The surface this binder covers is a run of β-strands and their connecting loops, where acidic side chains lie among arginines, threonines and a few small hydrophobic residues. It belongs to a C-type lysozyme inhibitor domain-containing protein from Alphaproteobacteria, and the binder is a nanobody of 119 residues. All structures and binding outcomes here are model predictions, and experiments might disagree.

Target sequence: MRTPEIRSLFQNALLLAAASYLLAGCDELTRFTQERYECGNNPNGLVEIDFREFKKGSEAAVTFTDETIKMPIIESSDERFTLASQGLIVRVDRGSGTIRLTRGTSYRNVKCKKSKFRM

Starting nanobody: QVQLQESGGGLVQAGGSLRLSCAASGITLSSAQPAWYRQTPGKQRERIAIIGSSGNAMYVDSVKGRFTISRDDAKNTMYLQMNSLIPEDTAVYYCNLRQLSGRRIEDFWGRGTQVTVSS

This is the structural model for those sequences.
Amino acid sequence: MRTPEIRSLFQNALLLAAASYLLAGCDELTRFTQERYECGNNPNGLVEIDFREFKKGSEAAVTFTDETIKMPIIESSDERFTLASQGLIVRVDRGSGTIRLTRGTSYRNVKCKKSKFRM
Amino acid sequence: QVQLQESGGGLVQAGGSLRLSCAASGITLSSAQPAWYRQTPGKQRERIAIIGSSGNAMYVDSVKGRFTISRDDAKNTMYLQMNSLIPEDTAVYYCNLRQLSGRRIEDFWGRGTQVTVSS
């Protein structure tokens, strides 16, 4: 016969883990940081860039007049985000709100307004 | 539930005008980003007009100068004024609202309204 002490220890650990998981999930649902860079009229048709996650490897939404592209973050620091996909490089200066769009050897800078959100 | 209802489509002669309306319920228009799309049979749905988060209207080249996107927050309704219509404008027109904040990018769509421009 298995001892009750061993079974009780496993049951207690499982219940504690479940409670911790639920608390962590609640914190994650109620605390969320978002940055959005909203652009004025410009020749490249860039409307805005919306960051809902800041980790390297996460995706940001890059909205042009005619489409929205989800682009992976390849560089993330306090000063800069860099996105790259399909031959387009998007470099976001987090201090100034200046966004550089680079395709091949050509680039354009777009001045955009930064907004921060905490959820 | 979020619901979007387009109206104002129909048959019009080339050179004519139409005004599309999109009434929203279950979402406050001021908390969302309005856009208009259109789709012809056998083609992908394309965005043709958008109001950026800063309030600036932007258009694809094919409709610029002829179409005007607007909104009336008091009526919770967005509009597309279409002037100088040409047969190439024949399509199903969809309104779209994108939630401006939150963990995920959420889009809400109307059911579409047919616009037919006769030569």

Numbering is sequential along each chain and follows no antibody scheme. At the outset, the binder's Q33 in CDR1 and S53 in CDR2 hydrogen-bond to target E48, its framework R47 reaches the target's F64 to T68, and CDR3 lies against target F32, Q34, R36, R52 and T68. Each step mutates the incumbent, the best binder so far.

R103I, in CDR3, should come out far behind the starting design if tested. The arginine packs against target F32, whereas the variant has no reliable pose. Isoleucine could also pack on an aromatic ring, so the loss may reflect its shorter reach, branched shape or missing charge.

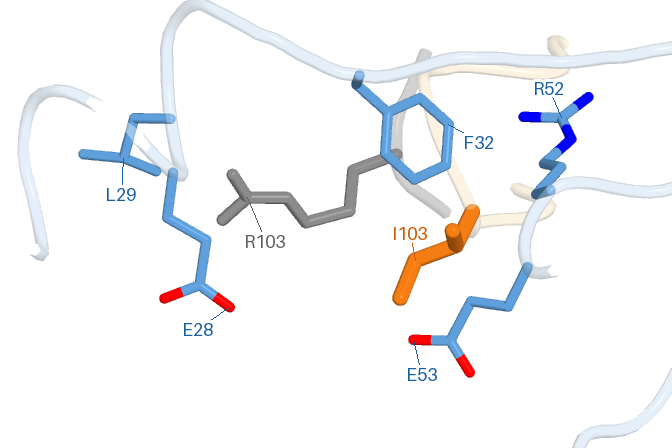
R103I overlaid near target F32, R52 and E53, with the old side chain gray, the new one orange and target residues blue. Dashes in these pictures mark polar contacts in a single prediction; the text goes by what most predictions agree on, which may be fewer bonds.

With S54G/R98T/R103A, predicted association improves greatly, and all three mutations are carried forward. The binder shifts on the target. In CDR3, T98 gives up the arginine's hydrogen bond and packing with target T68, and A103 grazes target E59 instead of resting on F32. In CDR2, G54 brushes target E38 and E48. Binder I105 gains packing on target K70, while the binder's S53, V60 and Q99 lose contacts with target E38, D66 and R52, respectively. Smaller side chains may permit a better seating, but no single mutation can be credited.

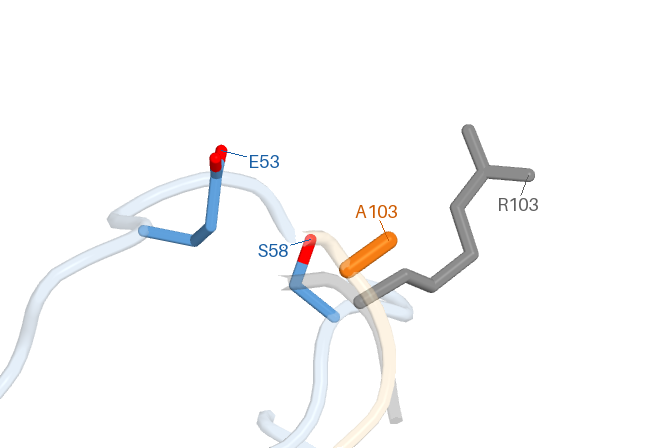
R103A overlaid near target E53 and S58.

For S53A, in CDR2, predicted affinity declines steeply. The serine packs on target R36 and hydrogen-bonds to target E48 through both backbone and side chain. Alanine lacks only the hydroxyl, yet no dependable pose remains, suggesting that the side-chain bond to the carboxylate matters.

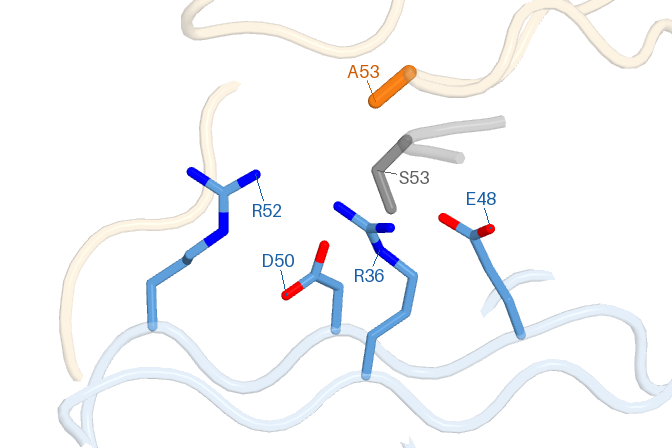
S53A overlaid among target R36, E48, D50 and R52.

Benchmarked against the incumbent, G54E/S101W ranks far lower for predicted binding. Binder G54 only skims target E38 and E48, and S101 in CDR3 skims target R52. The variant cannot be placed with confidence. Glutamate may be repelled by its acidic neighbors, or tryptophan may be too bulky.

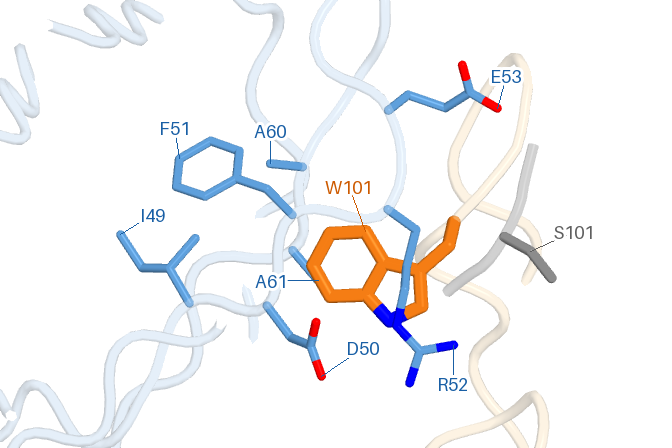
S101W overlaid near target D50, F51, R52 and A61.

G54R/I105V/D107L is expected to finish well behind the incumbent. In CDR3, I105 packs on target A61 and K70, and D107 has no lasting partner. Arginine at binder position 54 would seem to suit the nearby glutamates, but no convincing complex forms. Crowding there is one possibility, although the CDR3 mutations cannot be excluded.

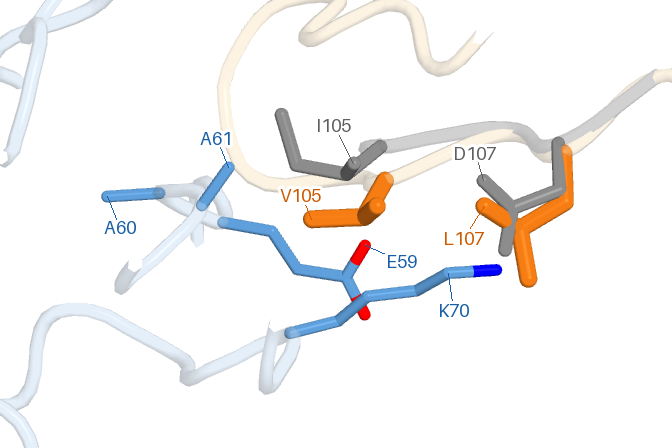
I105V and D107L overlaid near target E59, A61 and K70.

With G102R/R104Y, modelled association deteriorates sharply. Neither CDR3 residue holds a steady contact in the incumbent, so lost contacts do not explain why the pose becomes uncertain. The loop may need glycine's compactness or backbone freedom.

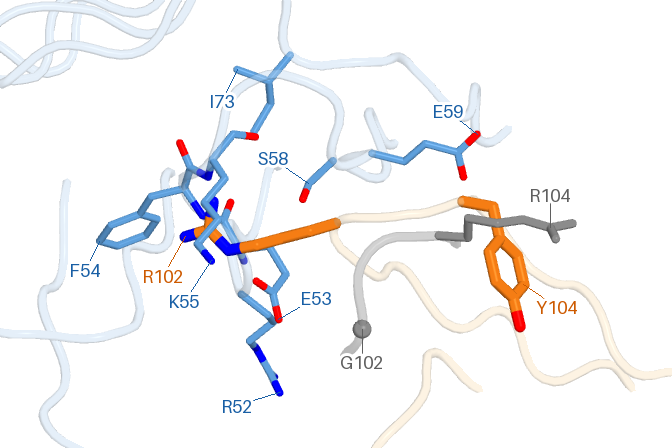
G102R and R104Y overlaid near target R52, E53, F54 and E59.

The affinity forecast for I50Y/G102R/A103R is a large decline. Binder I50 in CDR2 lightly touches target T63, A103 does the same at target E59, and G102 has no steady partner. All three grow considerably, and no trustworthy pose emerges. Added bulk is a plausible cause, with the blame unassigned.

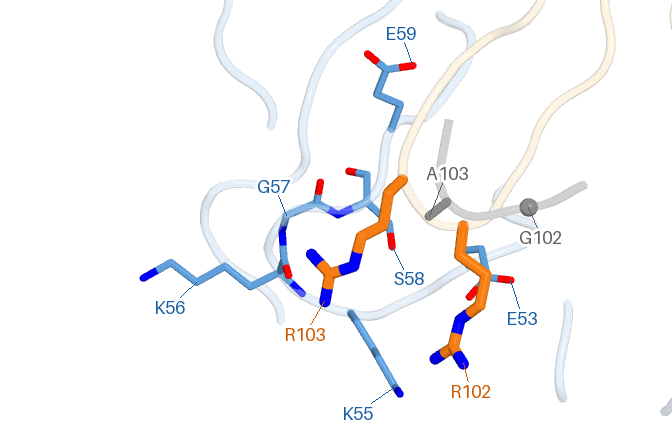
A103R and G102R overlaid near target E53, K55, S58 and E59.

Set against the incumbent, M58S ranks much lower in predicted binding. This CDR2 methionine packs on target V47, and with serine the binder finds no settled position. A short polar side chain probably cannot cover that hydrophobic spot.

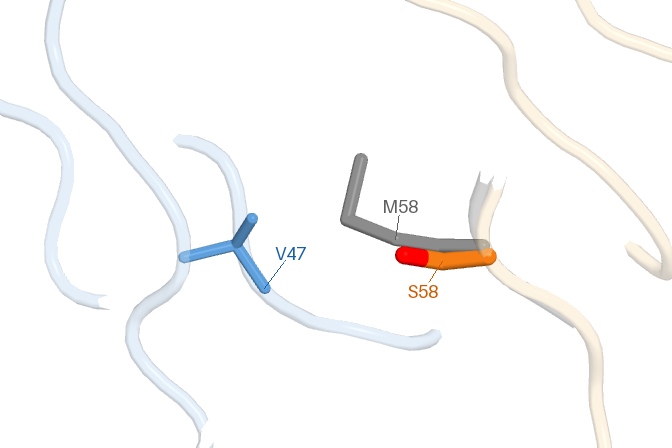
M58S overlaid beside target V47.

L100V should come out ahead of the incumbent, and it is kept. In CDR3, the leucine packs on target A61, whereas the valine packs on target D50. Binder G102 gains a backbone-to-backbone hydrogen bond with A61, and binder M58 gains packing on target T65. The shorter side chain apparently lets the loop's main chain approach the target strand.

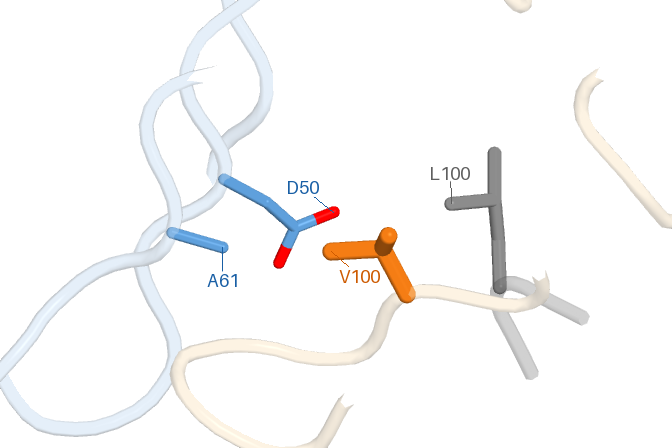
L100V overlaid near target D50 and A61.

With S53R/N56T, predicted association improves, and this CDR2 pair joins the incumbent. R53 keeps the serine's backbone bond to target E48 and its packing on target R36, and forms salt bridges with target E48 and D50. These plausibly outweigh the like charge of R36 close by. T56 trades the asparagine's hydrogen bond to the backbone of target C39 for packing on G40 and N41. Binder Q33 also gains packing on target E48 and T63. The two mutations' shares cannot be separated.

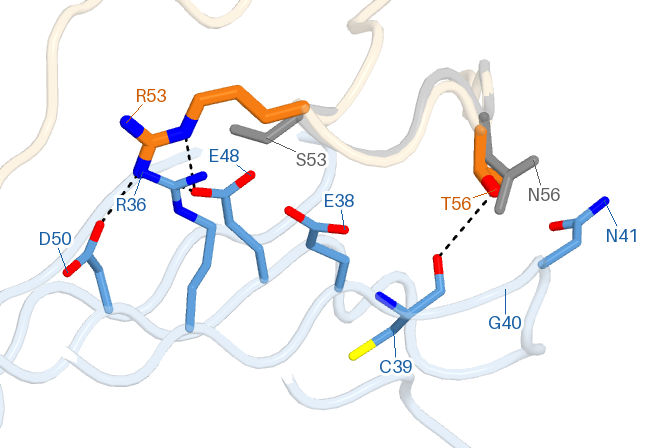
S53R and N56T with target R36, C39, G40, N41, E48 and D50.

For Q33Y/G102M, computed affinity falls heavily. Binder Q33 hydrogen-bonds to and packs on target E48 and T63, while G102 bonds through its backbone to target D50 and A61. The variant lacks a credible pose. Tyrosine may not reproduce the amide's bonds, and methionine may push the loop off the strand.

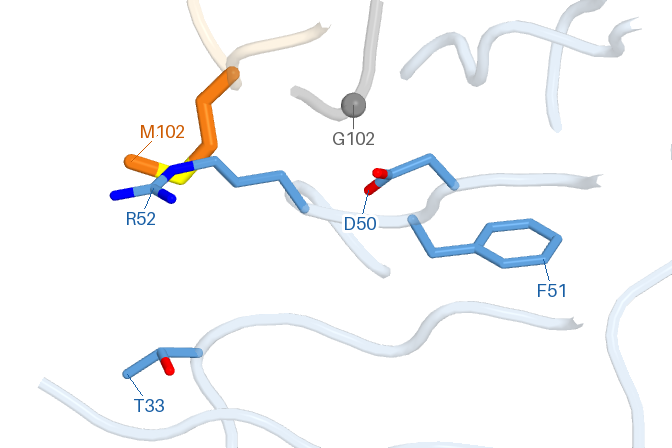
G102M overlaid near target T33, D50, F51 and R52.

Measured against the incumbent's prediction, G54S/A103R ranks far lower for binding. Both mutations restore starting residues, at sites where G54 grazes target E38 and A103 now packs on target E59. The pose becomes unreliable, even with a possible charge partner for arginine, so the present arrangement seems to need at least one of these residues small.

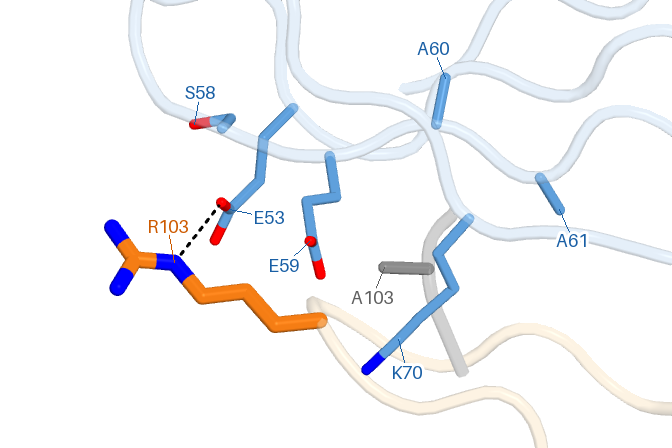
A103R near target E53, S58, E59 and K70.

G52E/M58R is predicted to trail the incumbent by a wide margin. In CDR2, G52 sits just against target V47 and E48, and M58 now packs across target G45, L46, V47 and T65. No firm pose survives. Glutamate would bring bulk and like charge toward E48, and arginine would put a charge on a largely nonpolar patch, so either could be responsible.

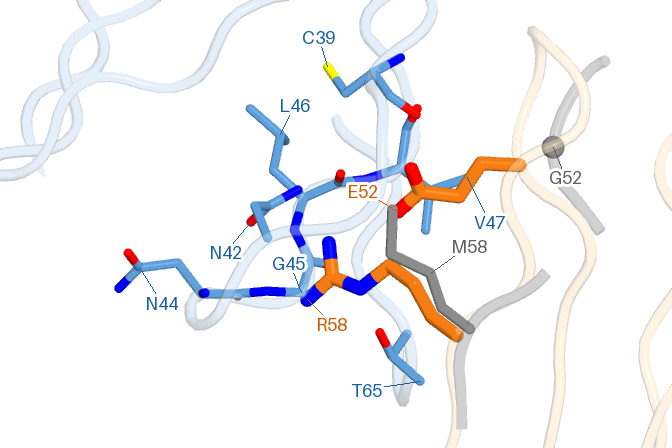
M58R and G52E overlaid near target G45, L46, V47 and T65.

With Y59H/I105V, modelled association seems to hold, and the incumbent stays. Histidine in CDR2 grazes target T65 as tyrosine does. V105 keeps the isoleucine's packing on target K70 but loses A61 and T68, while binder V60 gains packing on target D66. The changes may offset each other, or these contacts may matter little.

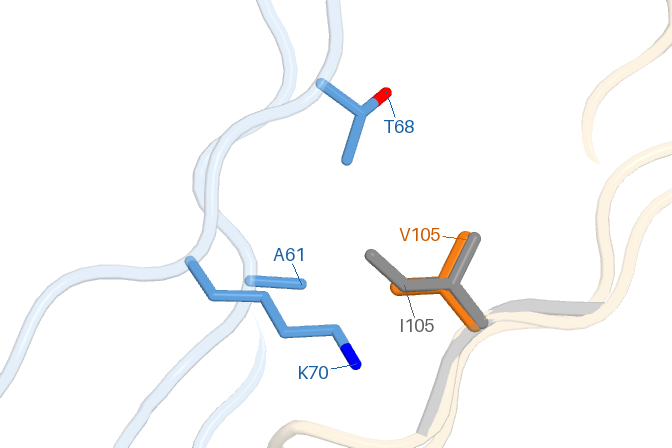
I105V beside target A61, T68 and K70.

The predicted affinity of R53N shows a large decline. Asparagine cannot form the arginine's salt bridges with target E48 and D50, and the pose is left undefined. Since serine serves here in earlier designs, charge is unlikely to be the whole explanation. The hydrogen-bond donor probably also needs the right geometry.

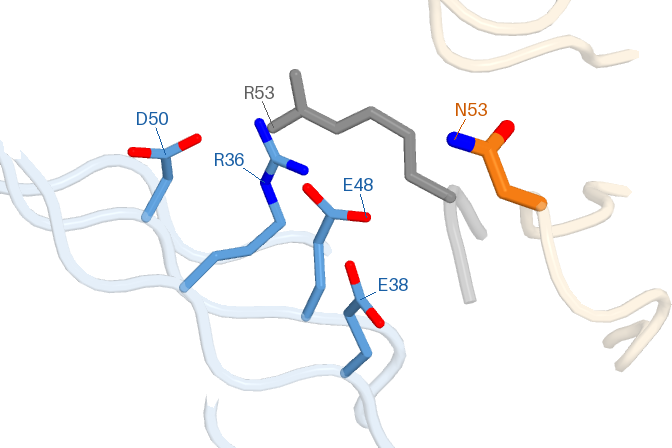
R53N overlaid among target R36, E38, E48 and D50.

Compared with the incumbent, I50L/T56R/G102M ranks far lower for predicted binding. Binder I50 packs on target T65, T56 on target G40 and N41, and G102 makes its backbone bonds to target D50 and A61. The variant has no assured placement. Every replacement of G102 accompanies a large loss, which casts suspicion on it, but it is never mutated alone.

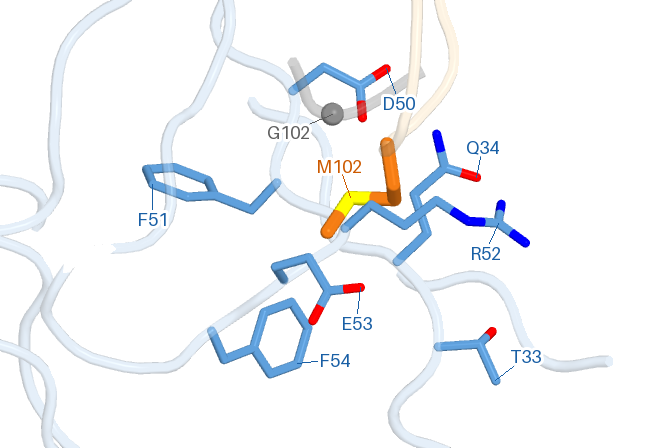
G102M overlaid near target Q34, D50, F51 and R52.

The best design overall carries S53R/S54G/N56T/R98T/L100V/R103A. It is predicted to bind far better than the start, and its interface is modelled with confidence.

Final nanobody: QVQLQESGGGLVQAGGSLRLSCAASGITLSSAQPAWYRQTPGKQRERIAIIGRGGTAMYVDSVKGRFTISRDDAKNTMYLQMNSLIPEDTAVYYCNLTQVSGARIEDFWGRGTQVTVSS

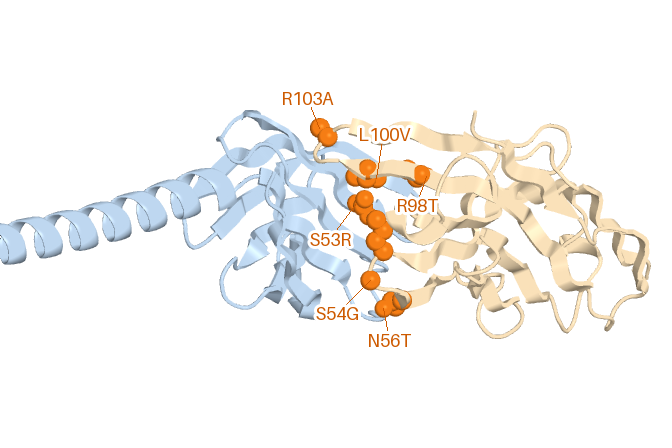
The whole final complex, with the target pale blue, the binder pale orange and side chains that differ from the start as orange spheres.

The predictions favor a binder that answers the target's acidic E48 and D50 with well-placed hydrogen-bond donors: arginine at position 53, supported by glutamine at 33. Beside these, they favor methionine at 58 over the target's G45 to V47 and T65, with I50 also on T65 and T56 on the G40 and N41 loop. Framework R47, never varied, bonds to the target's backbone at F64, T65 and E67, and to T68.

In CDR3 they favor compact residues. V100 rests on target D50, S101 hydrogen-bonds to target R52, G102 offers its backbone to target D50 and A61, and A103 packs on target E59. Position 105 lies against target K70 and appears to accept isoleucine or valine.

The clearest things to avoid, each tested alone, are alanine or asparagine at binder position 53, serine at 58 and, in the starting design, isoleucine at 103. On the weaker evidence of combined mutations, the predictions also favor keeping glycine at 52, 54 and 102 and keeping bulk out of 101 and 103, even where a nearby target charge seems to invite a longer side chain.